A nanobody against bacterial phosphoribosylaminoimidazole carboxylase, substitution by substitution

The surface this nanobody covered was a patch of strands and adjoining loops, where acidic side chains lay among hydrophobic ones. It belonged to bacterial phosphoribosylaminoimidazole carboxylase, possibly shown here as a single domain. All structures and binding effects below came from computation, and none was measured.

Target sequence: MSEPGNLFTDLPTSLPEELVDVLAETESIRIERIVSTGQSSPADFWYDQDEHEFVVVLKGEAKLLFDDCEKPIHMKPGDFVNIQAHRKHRVESTSPNEPTVWLAVFYRDS

Starting nanobody: QVKLEESGGGSVQAGGSLRLSCAASGHTYTSYRMGWFRQVPGKEREGVARIAVGSGVTWYADSVRDRFTISQDNAKNTVYLQMNSLKLEDTAIYYCTLERLSRLAGGRGYEVWGQGTQVTVSS

Co-folded model of the target and the binder:
Amino acid sequence: MSEPGNLFTDLPTSLPEELVDVLAETESIRIERIVSTGQSSPADFWYDQDEHEFVVVLKGEAKLLFDDCEKPIHMKPGDFVNIQAHRKHRVESTSPNEPTVWLAVFYRDS
Amino acid sequence: QVKLEESGGGSVQAGGSLRLSCAASGHTYTSYRMGWFRQVPGKEREGVARIAVGSGVTWYADSVRDRFTISQDNAKNTVYLQMNSLKLEDTAIYYCTLERLSRLAGGRGYEVWGQGTQVTVSS
Repeated sequence: MSEPGNLFTDLPTSLPEELVDVLAETESIRIERIVSTGQSSPADFWYDQDEHEFVVVLKGEAKLLFDDCEKPIHMKPGDFVNIQAHRKHRVESTSPNEPTVWLAVFYRDS
Repeated sequence: QVKLEESGGGSVQAGGSLRLSCAASGHTYTSYRMGWFRQVPGKEREGVARIAVGSGVTWYADSVRDRFTISQDNAKNTVYLQMNSLKLEDTAIYYCTLERLSRLAGGRGYEVWGQGTQVTVSS
């Protein structure tokens, strides 16, 4: 596959859960497009993952909450966070009015 | 409940080919991937191949790259592992797996495992 891709192509307007496309993967790195259509984390749910996650919002908006922070972080297009492994976090909200497109890079130290 | 129906194992001489199949049912996941791990008795399971169902993005372990091909038939909710140029060291129990990719539905890494299918390569 030598043609360029586009992360904004064929965006859904409403899905029962987030759409996740694996764009590339090696033993140490996984790159995903994630599309949210208003989803948020279930009540009292916190992610605690083995991988570091660099994540950027490219379209739409979202709020992330870390269990070690009092307030959510508001993420607008261009905003990114590098989430260290095991730092507990949740998605408080994603825009109900347009798709939110995330680019996520999951990686490990070794 | 997610169910994985595996088929296609058996015995073959070195250099031969086998094709494994795994059909998934009982789920409504928007995004998931399927694949195979294998296990030689007494050793740890190792990943063999995976495919992101829908997009078709694949991953292969170095030991099988260029010999094995994973593919999908979405109309049948089935993935296939074509195993060519089989070697003695490919002898193992092969487990079909399904991994849900949605991070909001209870976490990443939720995996379902098949019962396993024996592949035996002989000289």

Numbering runs sequentially along each chain, with no antibody scheme. At the start, CDR1 lay along target E17 to V20 and reached E25, CDR2 covered V22 and E25 to E27, and CDR3 stretched from E17 and E18 across to E32, I34 and Y47. Each variant was built on the best design so far, the incumbent, and compared with it.

1. The S55Y variant honestly looked like an improvement in predicted binding. Binder S55, in CDR2, had only grazed target V22. The tyrosine lay against target M1, D21 and L23, and nearby binder V57 also gained contact with L23. A broad ring probably covered surface that serine was too small to reach. This variant became the incumbent.

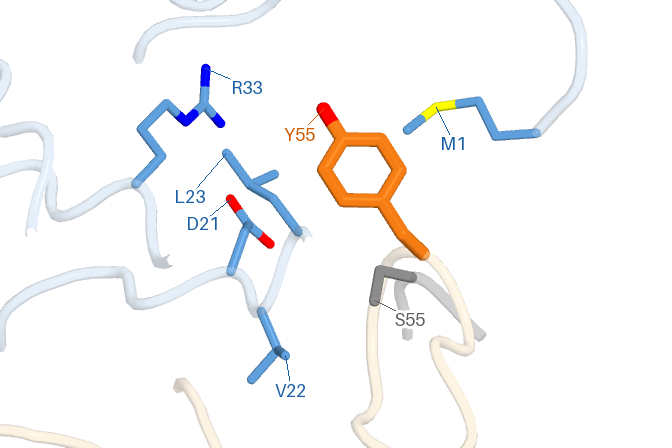
S55Y near target M1, D21, V22, L23 and R33, with the old side chain in gray, the new one in orange and target residues in blue. Each close-up shows one of several predicted models, with close polar atoms joined by dashes; the discussion ignores those that don't recur across predictions.

2. The binder was altered by L101W in CDR3, and its modelled grip loosened. Leucine had rested on target V20, while tryptophan reached V20, V22 and R30. Elsewhere, binder R103 lost a salt bridge to target E53, and binder R33 was no longer close to the like charge of target R30. These mixed changes offered no clear explanation, and the leucine stayed.

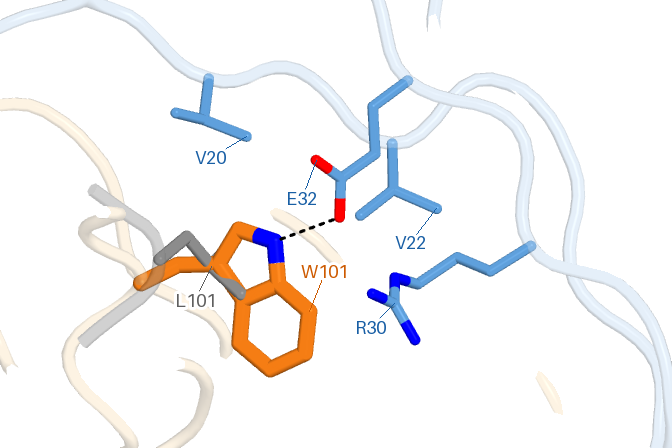
L101W with target V20, V22, R30 and E32.

3. R50Y, in CDR2, left the predicted potency about equal to the incumbent's. The arginine had formed a salt bridge with target E25, and tyrosine found no lasting contact. Binder R33 also paired with E25, which may have made a second positive partner dispensable. With nothing gained, R50 was kept.

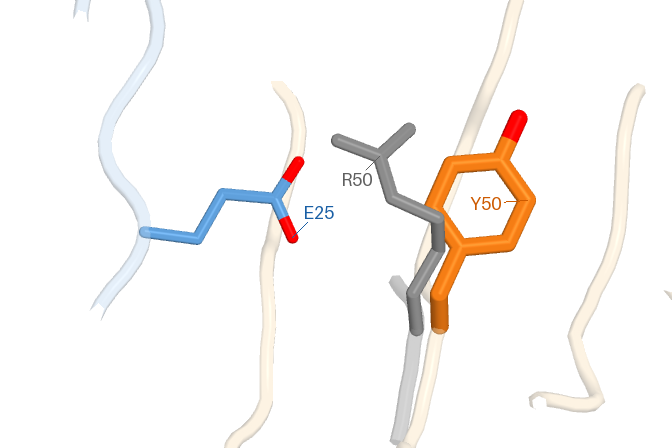
R50Y with target E25.

4. The S31I variant was predicted to bind far less tightly than the incumbent. Binder S31, in CDR1, had nestled against target V20 and hydrogen-bonded to its backbone. With isoleucine, the complex could not be modelled reliably, so there were no new contacts to interpret. A bulkier, branched side chain without a hydroxyl presumably suited that close approach poorly, and it was dropped.

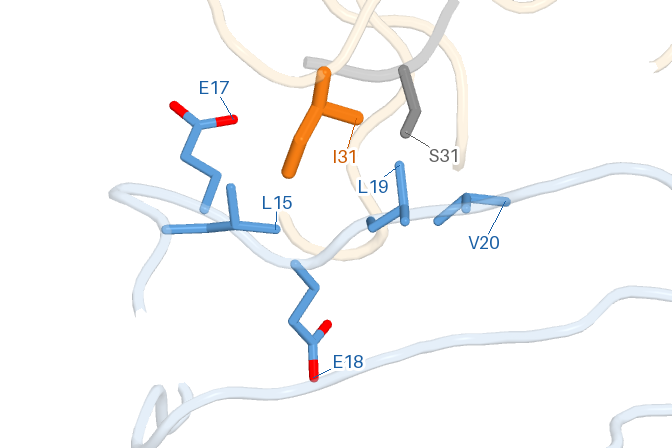
S31I with target L15, E17, E18, L19 and V20.

5. For A52G, in CDR2, the expected binding was on par with the incumbent's. The alanine methyl had touched target V22, whereas glycine made no consistent contact, and the bridge from binder R103 to target E53 also disappeared. Neither interaction seemed to contribute much. A52 remained.

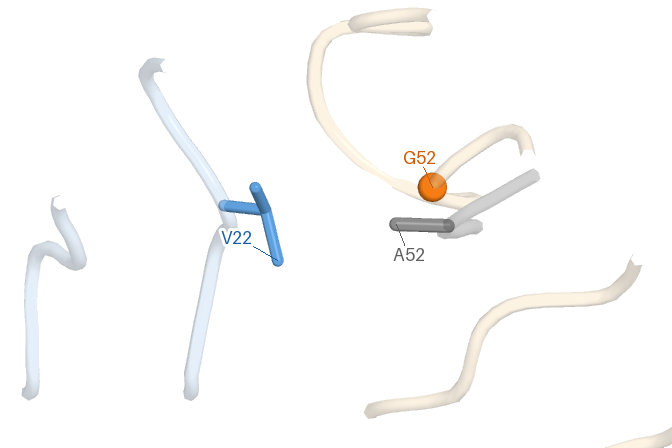
A52G with target V22.

6. The model suggested that T30I and G106R together raised affinity. In CDR1, isoleucine gave up threonine's side-chain hydrogen bond to target E17, but kept the backbone bond and the contacts with E17 and L19 while adding L15. In CDR3, glycine had merely brushed target F45, and arginine now formed a salt bridge with target E32, though near the positive target R30. Binder R108 lost its own proximity to R30, and binder R103 its bridge to target E53. Either better hydrophobic coverage or the new charge pair could have helped. Both substitutions entered the incumbent.

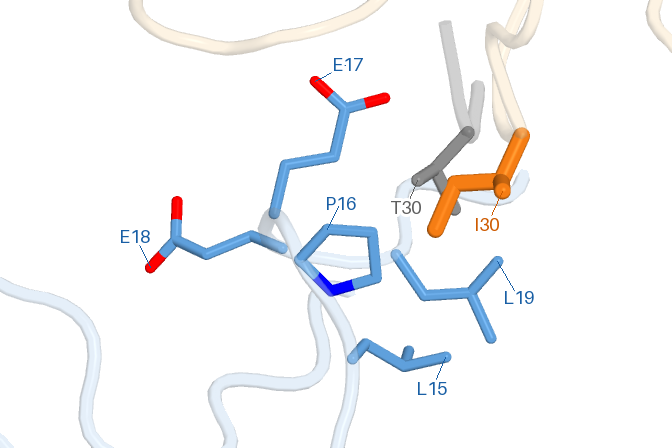
T30I with target L15, P16, E17, E18 and L19.

7. R106A looked like a wash in the predictions. Alanine made no persistent contact, removing both the salt bridge to target E32 and the unfavorable approach to target R30, and those effects may have cancelled. This pointed toward T30I as the main source of the preceding gain, although alanine was not an exact return to glycine. The incumbent kept R106.

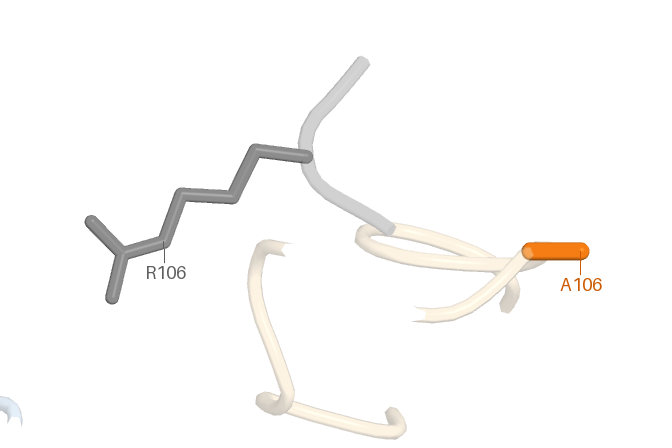
R106A, with the old binder laid onto the new pose and no target residue close enough to draw.

8. With Y55P in CDR2, the computed grip slackened. Tyrosine had covered target D21 and L23, but proline only skimmed D21, and binder V57 lost contact with target L23 and A24. Binder L104 picked up target S41, evidently too little to compensate. The missing aromatic surface was a likely cause, perhaps compounded by proline's constraint on the loop. Y55 stayed.

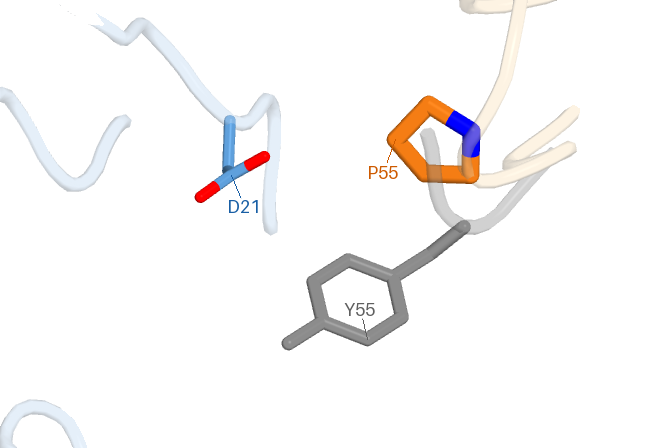
Y55P with target D21, the old binder laid onto the new pose.

9. L101W, now on the incumbent carrying I30 and R106, made the binder more potent in the model. As before, tryptophan extended leucine's contact with target V20 to V22 and R30. This time it also hydrogen-bonded to target E32, and binder R106 settled more closely against that glutamate. The indole and arginine may have supported each other around E32, which would explain why the same substitution fared differently in variant 2, although position 30 differed too. W101 was carried forward.

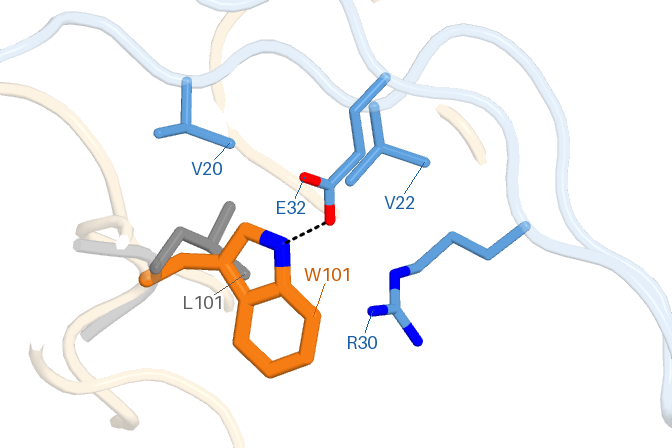
L101W with target V20, V22, R30 and E32.

10. The R100K variant was computed to bind about as tightly as the incumbent. Lysine preserved this CDR3 position's salt bridge with target E17, while binder R106 lost contact with target F106. Nothing suggested that arginine's particular shape mattered here, but lysine offered no advantage and R100 was retained.

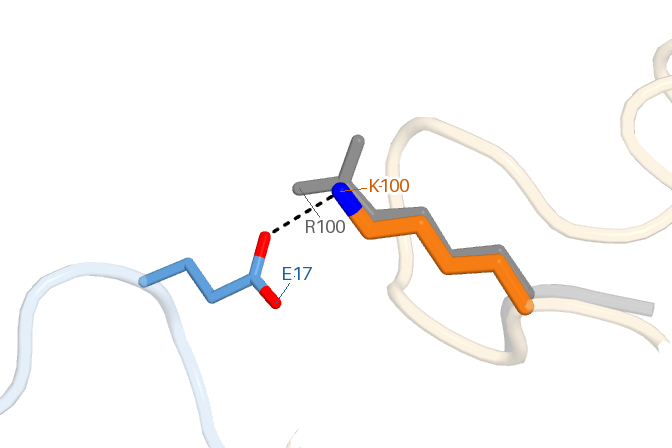
R100K with target E17.

11. The Y55S reversion was expected to bind more weakly than the incumbent. Serine hydrogen-bonded to the backbone of target V22, but tyrosine's contacts with D21 and L23 went, as did the contact between binder V57 and target A24. In agreement with variants 1 and 8, covering this patch seemed to be what counted, and the polar bond did not replace it. Tyrosine stayed.

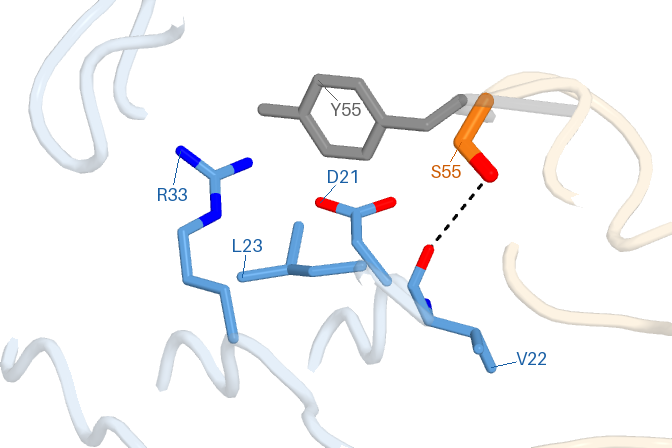
Y55S with target D21, V22, L23 and R33.

12. According to the model, R108K left affinity roughly where it was. The CDR3 arginine had leaned on target F45, and lysine held no stable contact. Arginine's flat guanidinium group often sits well against aromatic rings, but this encounter appeared to be worth little. The incumbent was unchanged.

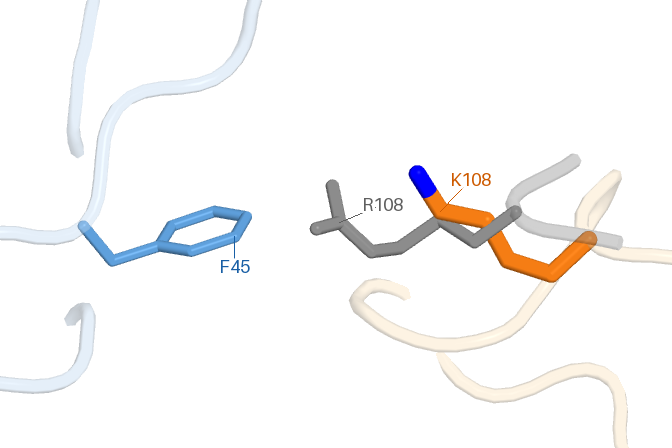
R108K with target F45.

13. V53G combined with R103Q looked like a big step backward in predicted binding. In CDR2, glycine lost valine's faint contact with target D21. In CDR3, arginine had bridged to target E18 and lain against I34 and Y47, whereas glutamine made a backbone hydrogen bond to Y47 and touched target F106. The binder also shifted on the target, and binder R106 lost its interactions with target E32. Removing R103 was the more obvious suspect, but glycine could have loosened CDR2, and neither substitution was tried alone. Both were discarded.

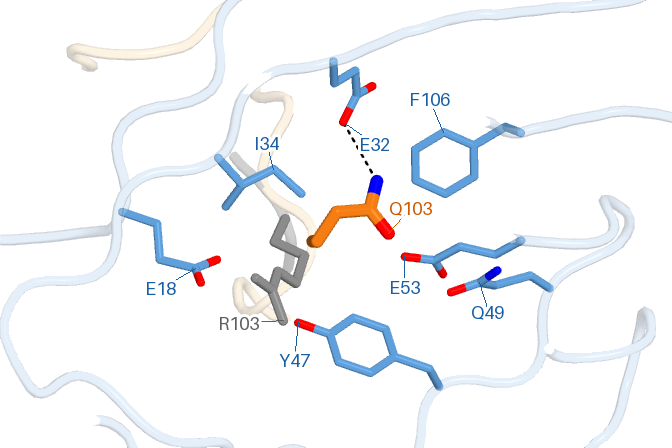
R103Q with target E18, E32, I34, Y47, Q49, E53 and F106.

14. The binder was given S31D in CDR1, and its predicted hold weakened sharply. Serine's snug contact and hydrogen bond with the backbone at target V20 gave way to a complex with no trustworthy placement. Aspartate would bring negative charge near target E18 and D21, but uncharged isoleucine had also fared badly. The shared explanation was probably the loss of a small hydroxyl-bearing side chain in a tight spot. S31 was kept.

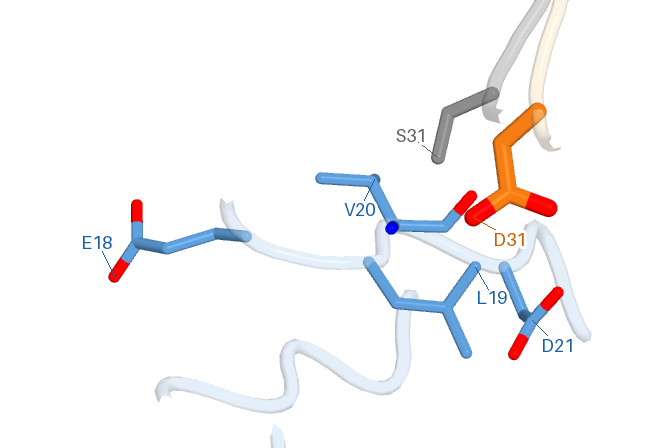
S31D with target E18, L19, V20 and D21, the variant laid onto the earlier design's pose.

15. S102L together with R108K, both in CDR3, left the binder less potent in the prediction. Serine had lightly touched target E17 and V20, while leucine pressed against E17, and the lysine again lost target F45. Since R108K alone had been neutral, S102L was the likelier cause, perhaps because a greasy side chain crowded a carboxylate that prefers water or polar partners. Neither was adopted.

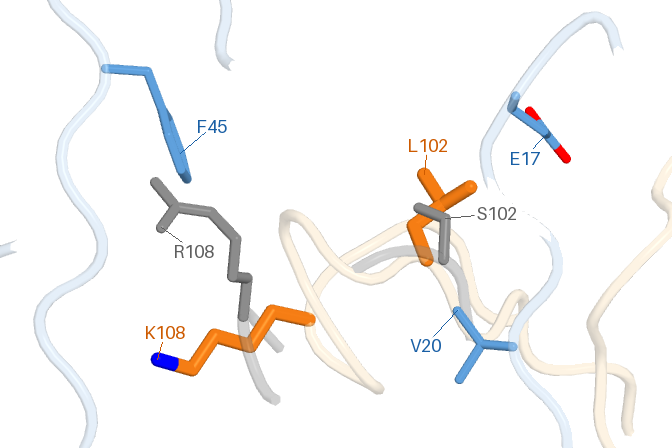
S102L and R108K with target E17, V20 and F45.

16. The R33N variant was modelled as binding much less tightly than the incumbent. Binder R33, in CDR1, had formed a salt bridge with target E25, and the shorter, neutral asparagine had no steady partner. In CDR3, R106 also lost its close fit against target E32, and R108 its contact with target F45. Set beside R50Y, this suggested that R33 was the more important partner for E25, and that it might help position CDR3 as well. It stayed.

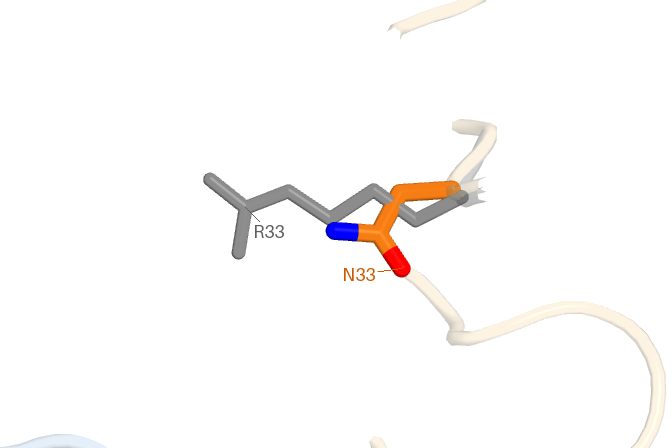
R33N, with the old binder laid onto the new pose and no target residue close enough to draw.

17. R106V was expected to show far weaker binding than the incumbent. The CDR3 arginine, despite its proximity to target R30, had bridged to target E32 and fitted against both E32 and target F106. Valine touched only target F45. Alanine had been tolerated here, but that was before W101 arrived. The arginine may have become important alongside the tryptophan, or valine's branching may have strained a loop position that began as glycine. R106 was retained.

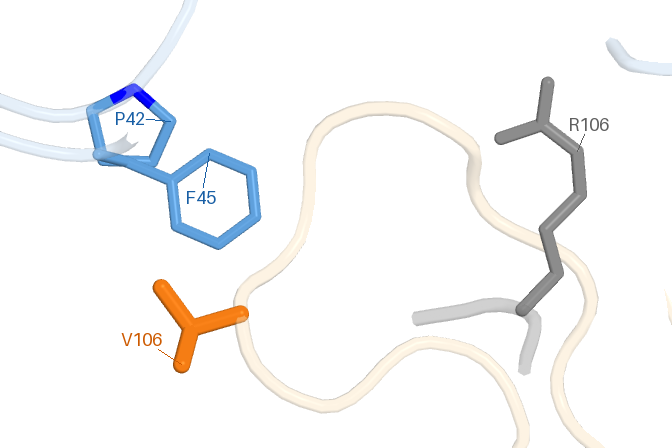
R106V with target P42 and F45, the old binder laid onto the new pose.

18. The model put affinity after Y55F about level with the incumbent's. Phenylalanine kept the CDR2 contacts with target D21 and L23 and added target R33. Binder V57 lost target A24 and binder R108 lost target F45, at no evident net cost. Together with the serine and proline results, this indicated that the ring mattered and the hydroxyl was optional. Y55 remained.

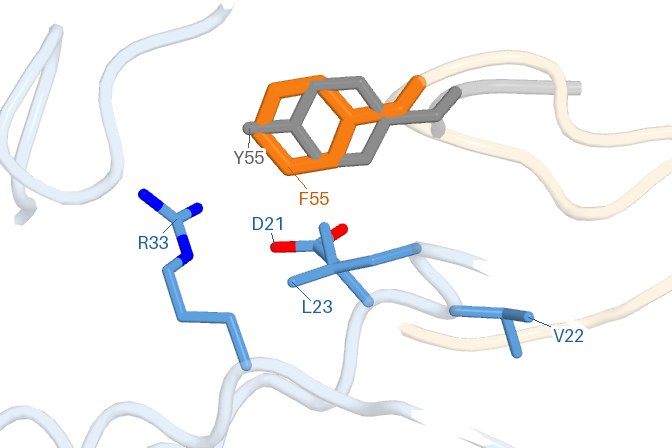
Y55F with target D21, V22, L23 and R33.

19. R100M honestly made little difference to predicted binding. Methionine gave up the CDR3 salt bridge to target E17 and formed no regular contact in its place. With lysine also neutral, even the charge appeared dispensable, possibly because the bridge barely repaid the cost of taking both charges out of water. The incumbent stood.

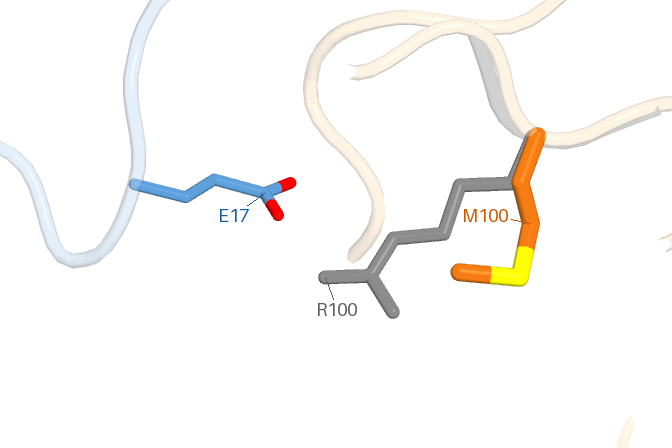
R100M with target E17.

The best design overall was variant 9, carrying T30I, S55Y, L101W and G106R. It was predicted to bind far better than the starting nanobody, with a confidently modelled interface.

Final nanobody: QVKLEESGGGSVQAGGSLRLSCAASGHTYISYRMGWFRQVPGKEREGVARIAVGYGVTWYADSVRDRFTISQDNAKNTVYLQMNSLKLEDTAIYYCTLERWSRLARGRGYEVWGQGTQVTVSS

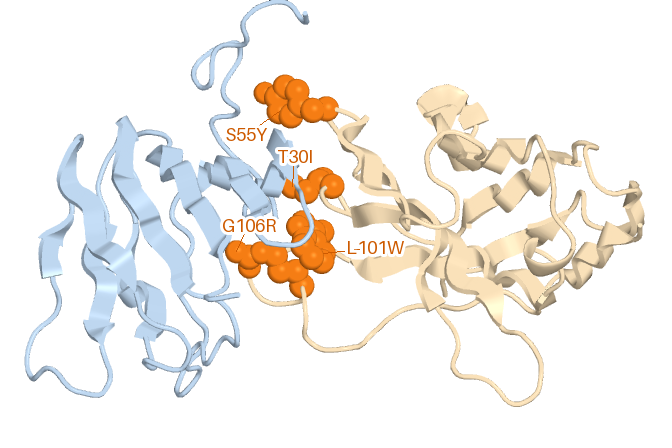
The whole final complex, with the target in pale blue, the binder in pale orange and side chains that differ from the start as orange spheres.

For this target, the predictions favored hydrophobic coverage along the stretch from L15 to L23, held in place by a few polar anchors. That meant an aromatic ring at binder position 55 over target D21 and L23, and probably isoleucine at binder 30 against target L15 and L19. The anchors were a small serine at binder 31 against the backbone of target V20, and arginine at binder 33 facing target E25. Around target E32, the predictions favored binder W101 and R106 together, with tryptophan helping only in the background that held I30 and R106. Binder R103, spanning target E18, I34 and Y47, also looked worth keeping, though it was never changed alone.

The substitutions to avoid were bulk or negative charge at binder 31, loss of the ring at 55, a short neutral residue at 33, valine at 106 alongside W101, and probably leucine at 102. Binder positions 50, 52, 100 and 108 tolerated the single substitutions tried, even where a salt bridge disappeared. On this acidic surface, the predictions rewarded particular well-placed arginines, while other charge pairs could be given up at little cost.